Editing a minibinder against the sulfur reduction protein DsrE

Our target is the sulfur reduction protein DsrE from Flavobacteriaceae. The site on it is a largely helical surface, where a patch of leucine and isoleucine side chains is bordered by lysines.

Here is the target sequence: MKTPIHYITILGLVLLSTITLHAQHVNPEKHNYFILSKNIQQLKPITITAHALAEEDPKNHGELHVVFCGKTVRDIPGSAFFNQLLEDSKSAPIKIFVCGLSLKKFNVTPDNLPENIKVIDNGILYALQMKKQGFITLTI

And here is the starting design, a minibinder of 74 residues: QNYDFSADTKEFFQNLADWFEDDDDDGGFTRADLRHMFRIALGDDYEDLIDAFLRAFDNGAEAAIRFLRRLIAQ

Folding the sequences together gives this model.
């Protein structure tokens, strides 16, 4: 019965393929962007910029990440204005983050954040990591 | 000492200076956190510079900001 040996060989090949695919979750051949912002109102011009970059070279456009750091995070909870900016940003390929150290420093509970914002631990460290991954980075 | 830092490295210094400026009490970074960030930004050949910065950091946020701004101005 040859089935057990063939399953091990096939499973090994599938695992190797899966590991390779997971290692390329951000496509390094695309133009990837990272923006560090200290003002949540800048989401509006960032959204406009994301649209323009995607339209400029749609086949090579990768991802755009924005991280909000600093005391601006105090303005996120309950802001109808910022919620409208978030809603408007859904038409653009943007990933929106807030700096966890900033949330802690300015006493903002993560549970009070809108659903489509993710928390990253350290926004400055994240910016360094994105630069090392080849992201085109901008601080505004 | 005069250094020729890249625009990316100067951006790191500016981001860190802005962080200290927003929080007059040094924010939540430890010396180990800052050394780690500097090593990622600069590589391992700048340990004397990192030690000098950490001495400024020990003297408070304003000293740390002044140190970073001098590095940016180079």
């Amino acid at each position: 019965m040859k089935t057990p040996i063939h399953y091990i060989t096939i499973l090994g090949l599938v695992l190797l393929s899966t590991i390779t695919l997971h290692a390329q979750h951000v496509n390094p051949e695309k133009h990837n962007y990272f923006i560090l912002s200290k003002n949540i109102q800048q989401l509006k011009p960032i959204t406009i910029t994301a649209h323009a970059l995607a339209e400029e070279d749609p086949k090579n456009h990768g991802e755009l990440h924005v991280v909000f750091c600093g005391k601006t995070v105090r303005d996120i909870p309950g802001s109808a204005f910022f919620n409208q900016l978030l809603e408007d940003s859904k038409s653009a390929p943007i990933k929106i983050f807030v700096c966890g150290l900033s949330l802690k420093k300015f006493n903002v509970t993560p549970d009070n954040l809108p659903e489509n914002i993710k928390v990253i631990d350290n926004g400055i460290l994240y910016a360094l990591q994105m630069k090392k991954q080849g992201f085109i980075t901008l601080t505004i | 000492q005069n250094y020729d830092f890249s625009a990316d490295t100067k951006e790191f210094f500016q981001n860190l200076a802005d962080w200290f400026e927003d929080d007059d009490d040094d924010g939540g970074f430890t010396r180990a956190d800052l050394r780690h960030m500097f090593r990622i930004a600069l590589g391992d050949d700048y340990e004397d510079l990192i030690d000098a910065f950490l001495r400024a950091f020990d003297n408070g946020a304003e000293a740390a900001i002044r140190f970073l701004r001098r590095l940016i101005a180079q």

All the structures and outcomes you will meet are computed predictions, and no affinity has been measured.

At the start, the binder's first helix rests F12 on target I124 and L128, and W19 on target L101, S102, K105 and I124. Binder F29, in a loop, and M37, I40 and A41, in the second helix, extend this nonpolar cover. Around it, binder D8 and E11 form salt bridges with target K131, D18 with K38, and D23 with K105, while binder E11 and N15 hydrogen-bond to target T139. Each trial edits the best binder so far, which I'll call the reference.

We begin with W19F, in the first helix. Its predicted interface score is better than that of the starting design. The phenylalanine keeps the tryptophan's packing on target L101, K105 and I124, gives up S102, and adds a hydrogen bond from its backbone to K105. Perhaps the smaller ring settles more easily here. W19F is carried forward.

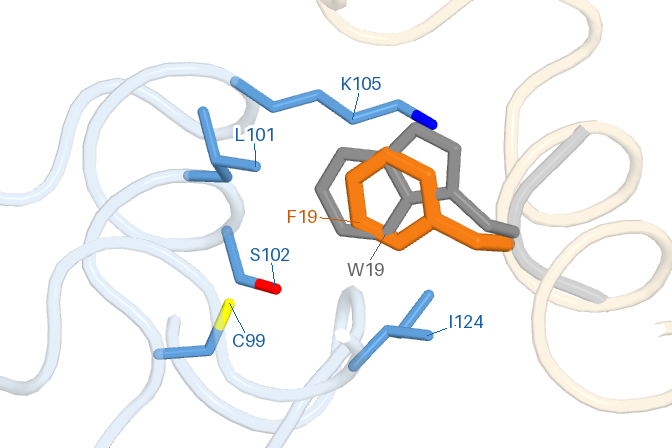
W19F, with the old side chain in gray, the new one in orange, and target residues including L101, K105 and I124 in blue. In every panel, a dashed line is a polar contact in that particular model; the discussion ignores those that don't recur across predictions.

Next comes A41R, in the second helix, and predicted affinity turns out far lower. The alanine sits against target L128, whereas with arginine the binder cannot be placed reliably at all. I infer that a spot suited to a methyl group has trouble accepting a long, charged chain. We keep the alanine.

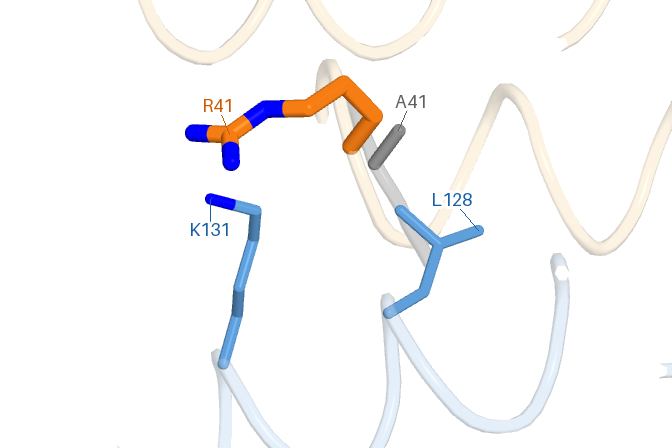
A41R beside target L128 and K131.

Swapped into the same helix, H36R leaves modelled binding about where it was. The histidine packs against target L125; the arginine only grazes L125 and Q129, and binder M37 loses its own contact with L125. That packing seems to count for little in this setting, and the reference stands.

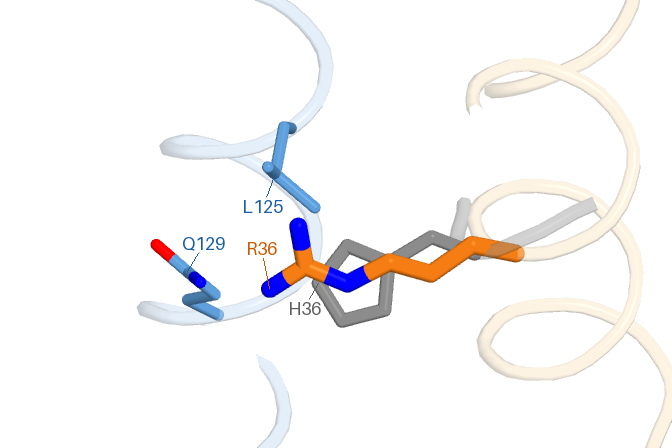
H36R with target L125 and Q129.

With F19L in place, the binder is expected to bind less well. Leucine keeps target I124 and reaches C69, but loses L101 and K105, including the backbone hydrogen bond. Being hydrophobic is apparently not enough: a flat ring may span this surface in a way that a short, branched chain cannot. F19 stays.

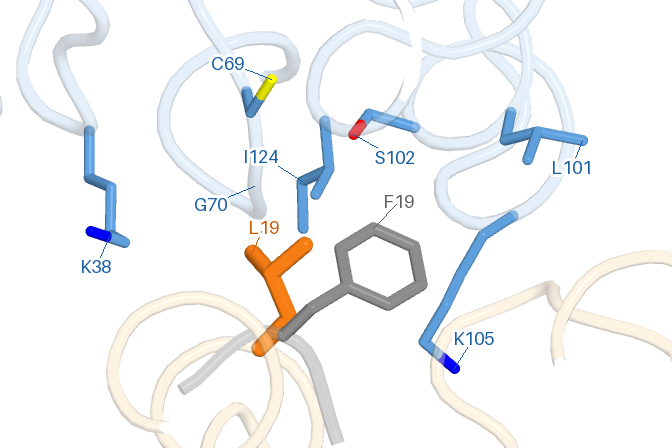
F19L among target C69, L101, K105 and I124.

For D33M, in the second helix, the predicted score is far better than the reference's. The aspartate has no lasting contact with the target, while methionine lies against target L101, and the backbone of binder D25 gains a hydrogen bond to target K105. Trading a charge beside a nonpolar patch for a flexible, oily chain probably makes that patch easier to bury. The reference now carries W19F/D33M.

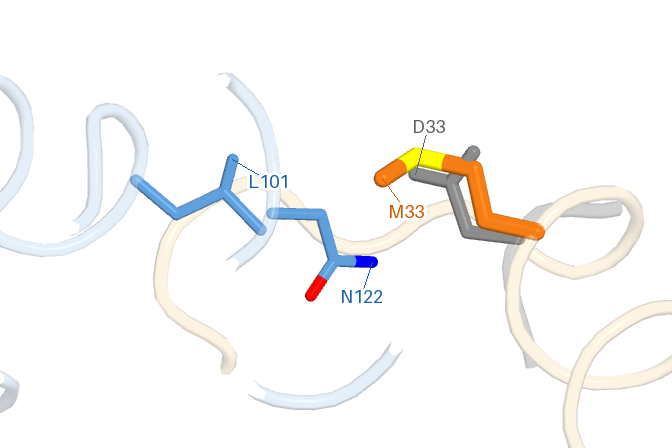
D33M near target L101 and N122.

Predicted affinity after F12Q/D23E turns out far lower. Beforehand, binder F12 covers target I124 and L128, and D23, in the loop, just brushes target F106. Afterwards there is no trustworthy model of the complex. I suspect the exchange of a ring for a polar amide, but the trial cannot separate the edits, and neither is kept.

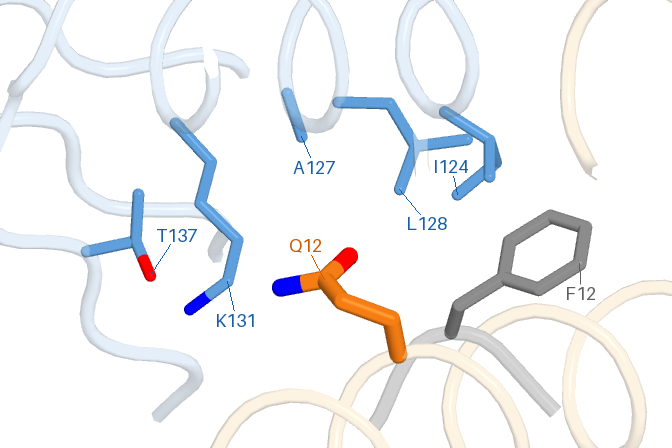
F12Q with target residues including I124, L128 and K131.

The loop edit D24G does not appreciably alter predicted binding. Neither residue holds a contact with the target. Next door, binder D25 exchanges its packing and backbone hydrogen bond with target K105 for a salt bridge, which may be a roughly even trade. The reference is unchanged.

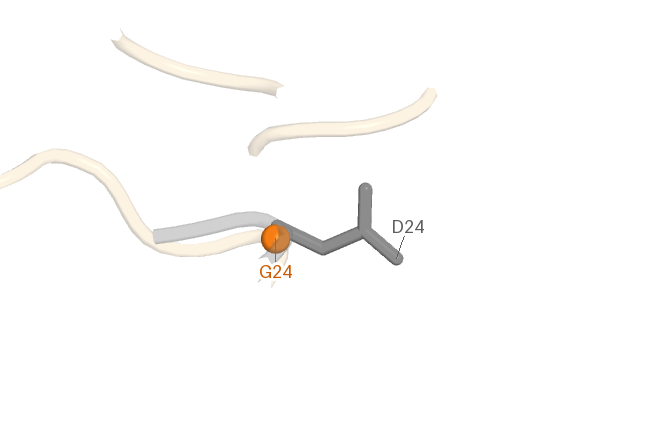
D24G, with no target residue close enough to be drawn.

With A17L in the first helix, the binder is expected to bind about the same. Neither alanine nor leucine engages the target. Elsewhere, binder N15 gains a hydrogen bond to target K38 and packing on I124, while binder M33 comes off target L101. These shifts bring no net benefit, and the edit is set aside.

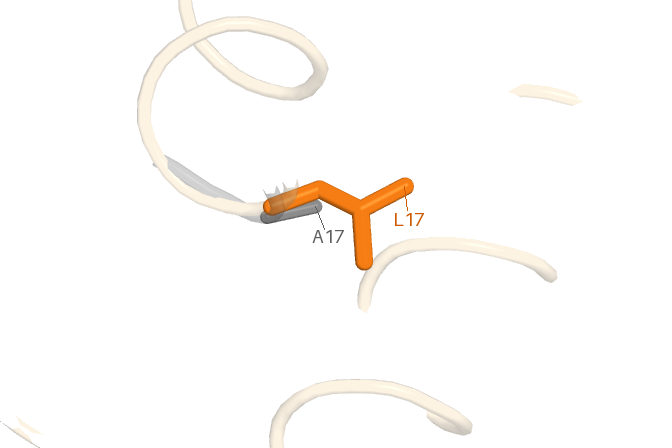
A17L, with no target residue within drawing range.

Now we take D24G/H36R together, and the predicted score is better than the reference's. The glycine lightly touches target K105, and the arginine skims L125 and Q129, where histidine skimmed only L125. The larger changes lie elsewhere. Binder D26 forms a salt bridge with target K105 as D25 gives up packing and a hydrogen bond there; binder N15 gains target I124, and F29 loses target N122. Glycine's flexible backbone may let the loop offer a different acid to the lysine. Neither edit helped alone, although H36R was tried on an earlier reference, so the gain may depend on the pair. Both are carried forward.

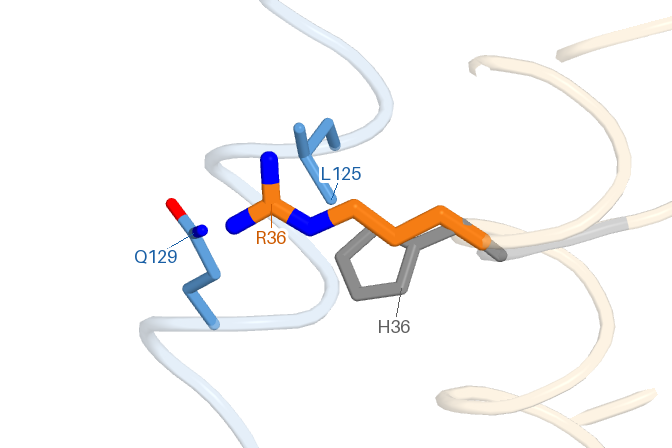
H36R, one edit of the pair, beside target L125 and Q129.

Computed affinity following F20W, in the first helix, is essentially unchanged. Either ring only brushes target K105. Binder L16 picks up target I124 and D25 picks up K105, while binder F19 loses S102 and I124. This peripheral position seems to accept a larger ring without profiting from it, so F20 remains.

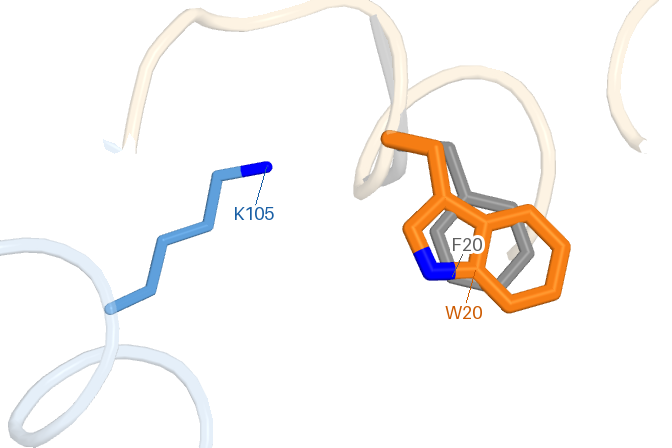
F20W next to target K105.

Introduced near the binder's N terminus, D4N makes no real difference to modelled binding. This loop position has no stable contact as either the acid or the amide, which suggests that its charge matters little to the interface. We stay with the reference.

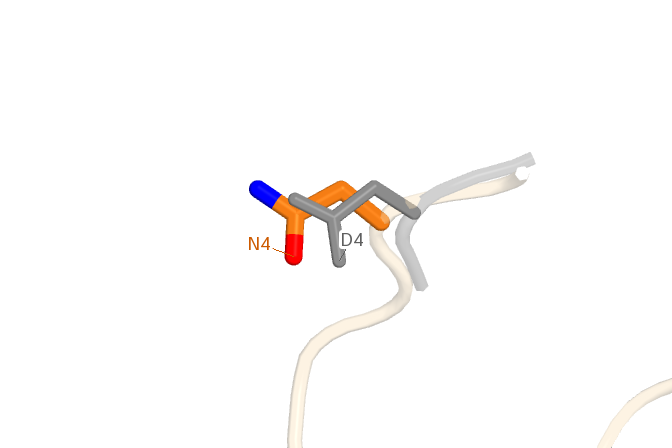
D4N, with no target residue near enough to show.

With A17L tried on the present reference, expected binding is again about the same. Position 17 still makes no steady contact, though binder F19 loses its packing on target S102 and I124. In both backgrounds, then, extra hydrophobic bulk away from the target buys nothing, and we keep A17.

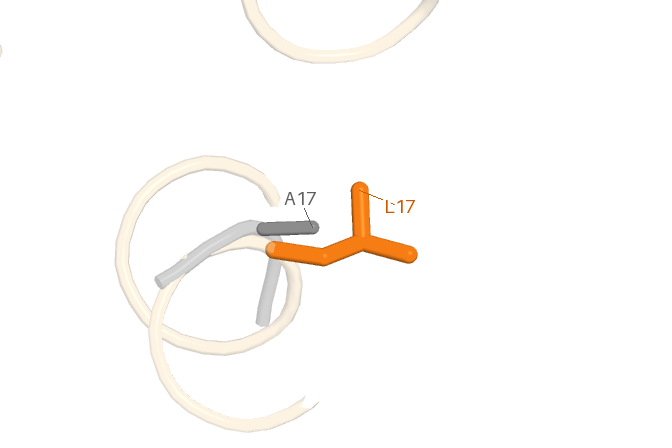
A17L in this reference, with no target residue close enough to appear.

The predicted score for F19D is far worse than the reference's. Phenylalanine here touches target L101, S102, K105 and I124, and aspartate retains only I124. The binder's loop changes too: D22 loses target K105 and F106, and the salt bridge to K105 passes from D26 to D25. You might expect an acid to suit a site with so many lysines, but this position faces largely nonpolar surface, where burying a charge is probably costly. The edit is dropped.

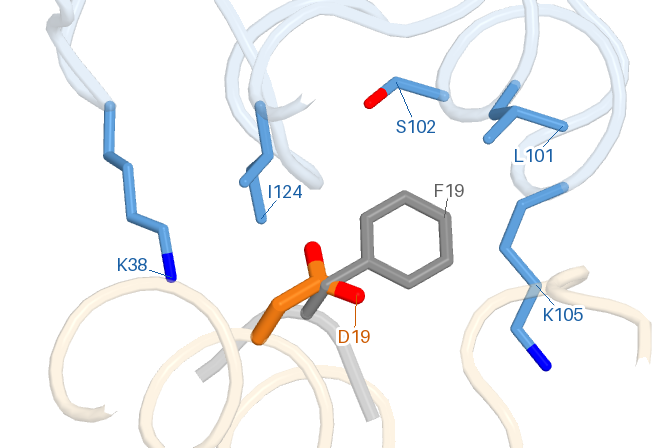
F19D among target K38, L101, S102, K105 and I124.

After N15D/D18E, both in the first helix, predicted affinity comes out lower. Position 15 keeps its hydrogen bond to target T139 but packs there instead of on I124. Position 18 keeps its salt bridge to target K38 but loses the packing. Binder M33 regains target L101, yet binder E11 loses its hydrogen bond to T139, D26 its bridge to K105, and I40 its contact with L128. Even conservative edits can evidently shift a whole interface, though I can't say which is responsible. Neither is retained.

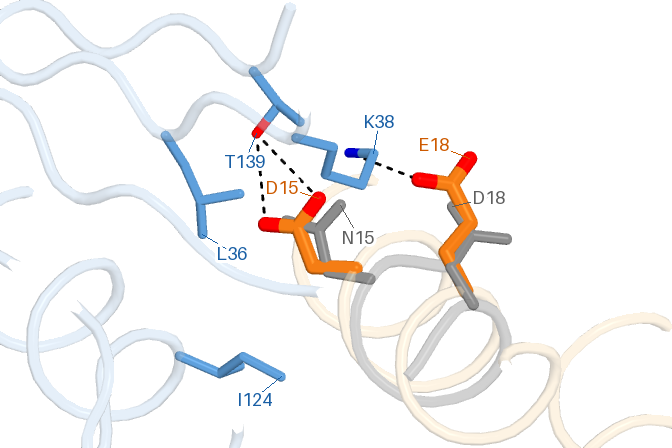
N15D/D18E with target L36, K38, I124 and T139.

Placed in the loop, F29L impairs modelled binding. Both side chains rest on target L101, so that contact doesn't explain the result. Binder D22 and D25 gain hydrogen bonds to target K71 and K105 respectively, while F19 loses target S102 and D26 loses its salt bridge. The ring may help hold the loop in shape, and we keep it.

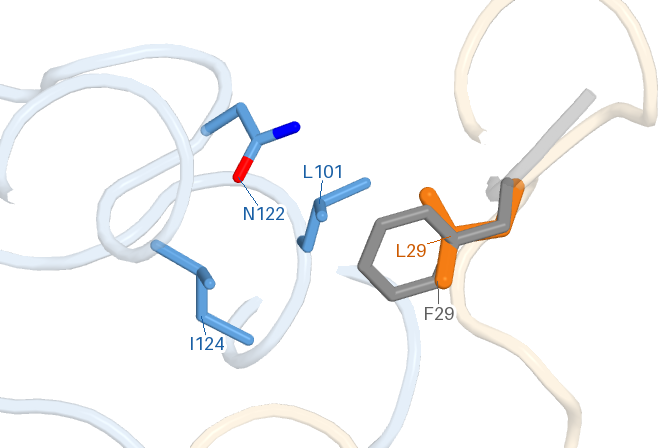
F29L beside target L101, N122 and I124.

With N15L/M37L, one edit in each of the first two helices, the binder is expected to bind far less well. In the reference, N15 hydrogen-bonds to target T139 and touches I124, while M37 stretches across target N122, I124 and L125. The edited binder has no dependable placement. Leucine can neither make the amide's hydrogen bond nor bend like methionine, so either edit, or both, could be the cause. The reference stands.

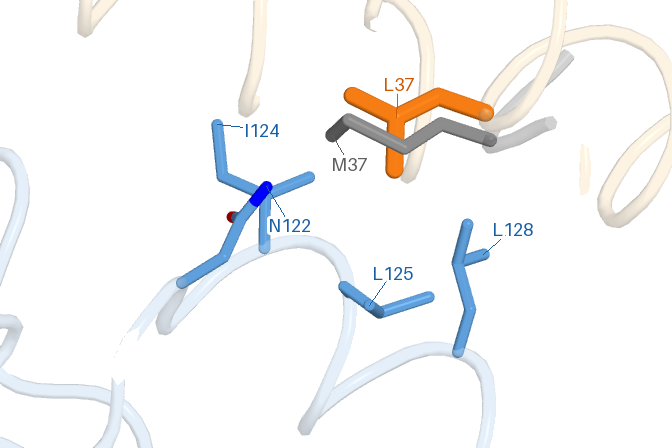
M37L with target N122, I124, L125 and L128.

G24D restores the loop's original aspartate, and its predicted score is worse than the reference's. Position 24 loses its light touch on target K105, binder D25 takes that lysine back from D26, and binder N15 leaves target I124. Since R36 is still present, this trial isolates the glycine and shows that it contributes in this background, plausibly through the shape of the loop. G24 stays.

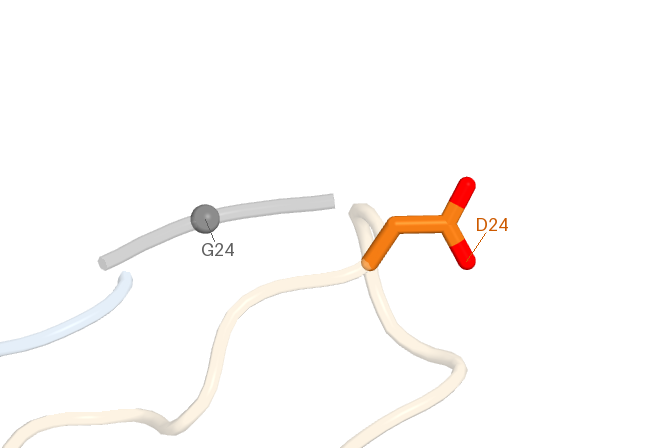
G24D, with the old binder laid onto the new pose and no target residue close enough to be drawn.

Predicted affinity following F20Y/D25N turns out far lower. Tyrosine grazes target K105 just as phenylalanine does. Asparagine keeps the backbone-to-backbone hydrogen bond with K105, and adds packing there and a hydrogen bond to target N107. However, binder D26 loses its salt bridge and F19 loses target S102. Removing a negative charge near the lysine may matter, but the contacts don't account for so large a fall, and neither edit is tested alone. Both are discarded.

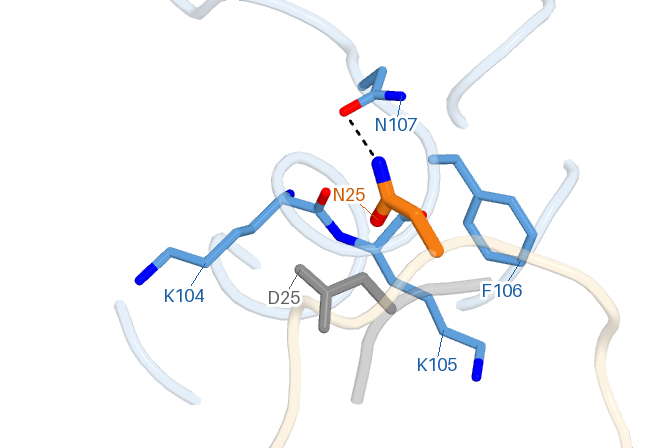
D25N alongside target K104, K105, F106 and N107.

Swapped into the first helix, F12Y/L16F severely weakens predicted binding. In the reference, F12 lies on target I124 and L128, and L16 only just reaches I124; after the edits, the binder's position is too uncertain to read contacts from. A buried hydroxyl, crowding by the added ring, or both could explain it. Neither edit is kept.

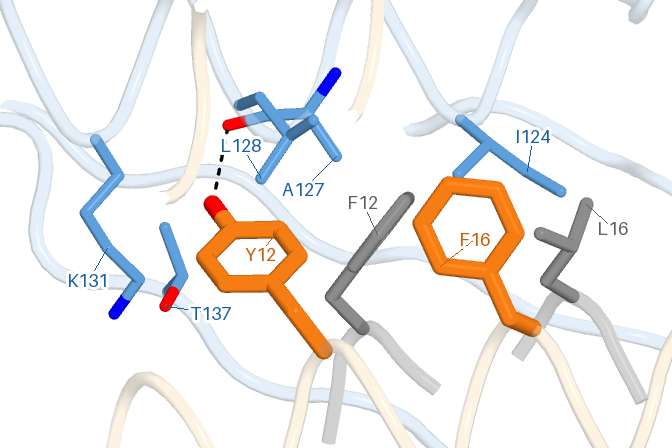
F12Y/L16F near target I124, A127, L128, K131 and T137.

The best design overall therefore carries W19F/D24G/D33M/H36R. It is predicted to bind far better than the start, and its interface is modelled with confidence.

Here is its sequence: QNYDFSADTKEFFQNLADFFEDDGDDGGFTRAMLRRMFRIALGDDYEDLIDAFLRAFDNGAEAAIRFLRRLIAQ

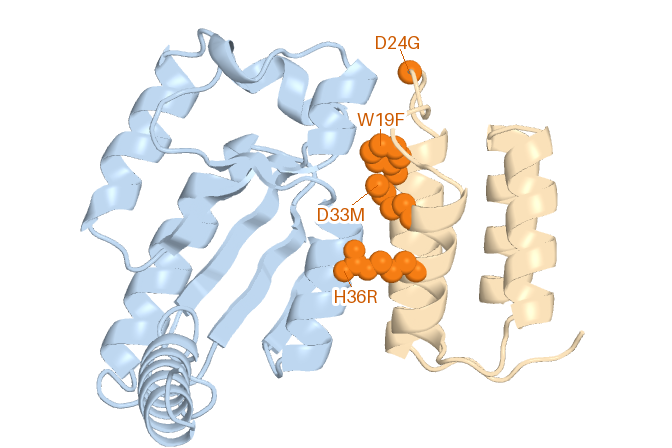
The whole final complex, with the target in pale blue, the binder in pale orange, and side chains that differ from the start as orange spheres.

So what does this target want from a binder? The predictions favor a closely fitted hydrophobic cover over target L101, I124, L125 and L128, supplied by binder F12, F19, F29, M37, I40 and A41. Phenylalanine is the best residue tried at 19 and beats leucine at 29, and little alanine suits 41 far better than arginine. At 33, methionine is strongly preferred to aspartate, even though its contact with target L101 comes and goes and is not a steady part of the final interface.

Around that center, the predictions favor acidic and polar partners: binder D8 and E11 for target K131, D18 for K38, and E11 and N15 for T139. The binder's loop meets target K105 through the backbones of D22 and D25 and the charge of D26, and the design does best with G24 and R36 together.

The things to avoid are a charge or a short aliphatic chain at binder position 19, and a long, charged chain at 41. Leaving F12, N15, D18, D25 and M37 alone also looks prudent, though that evidence comes only from paired edits. And the edits tried at 4, 17 and 20, which have little or no contact with the target, offer no predicted gain.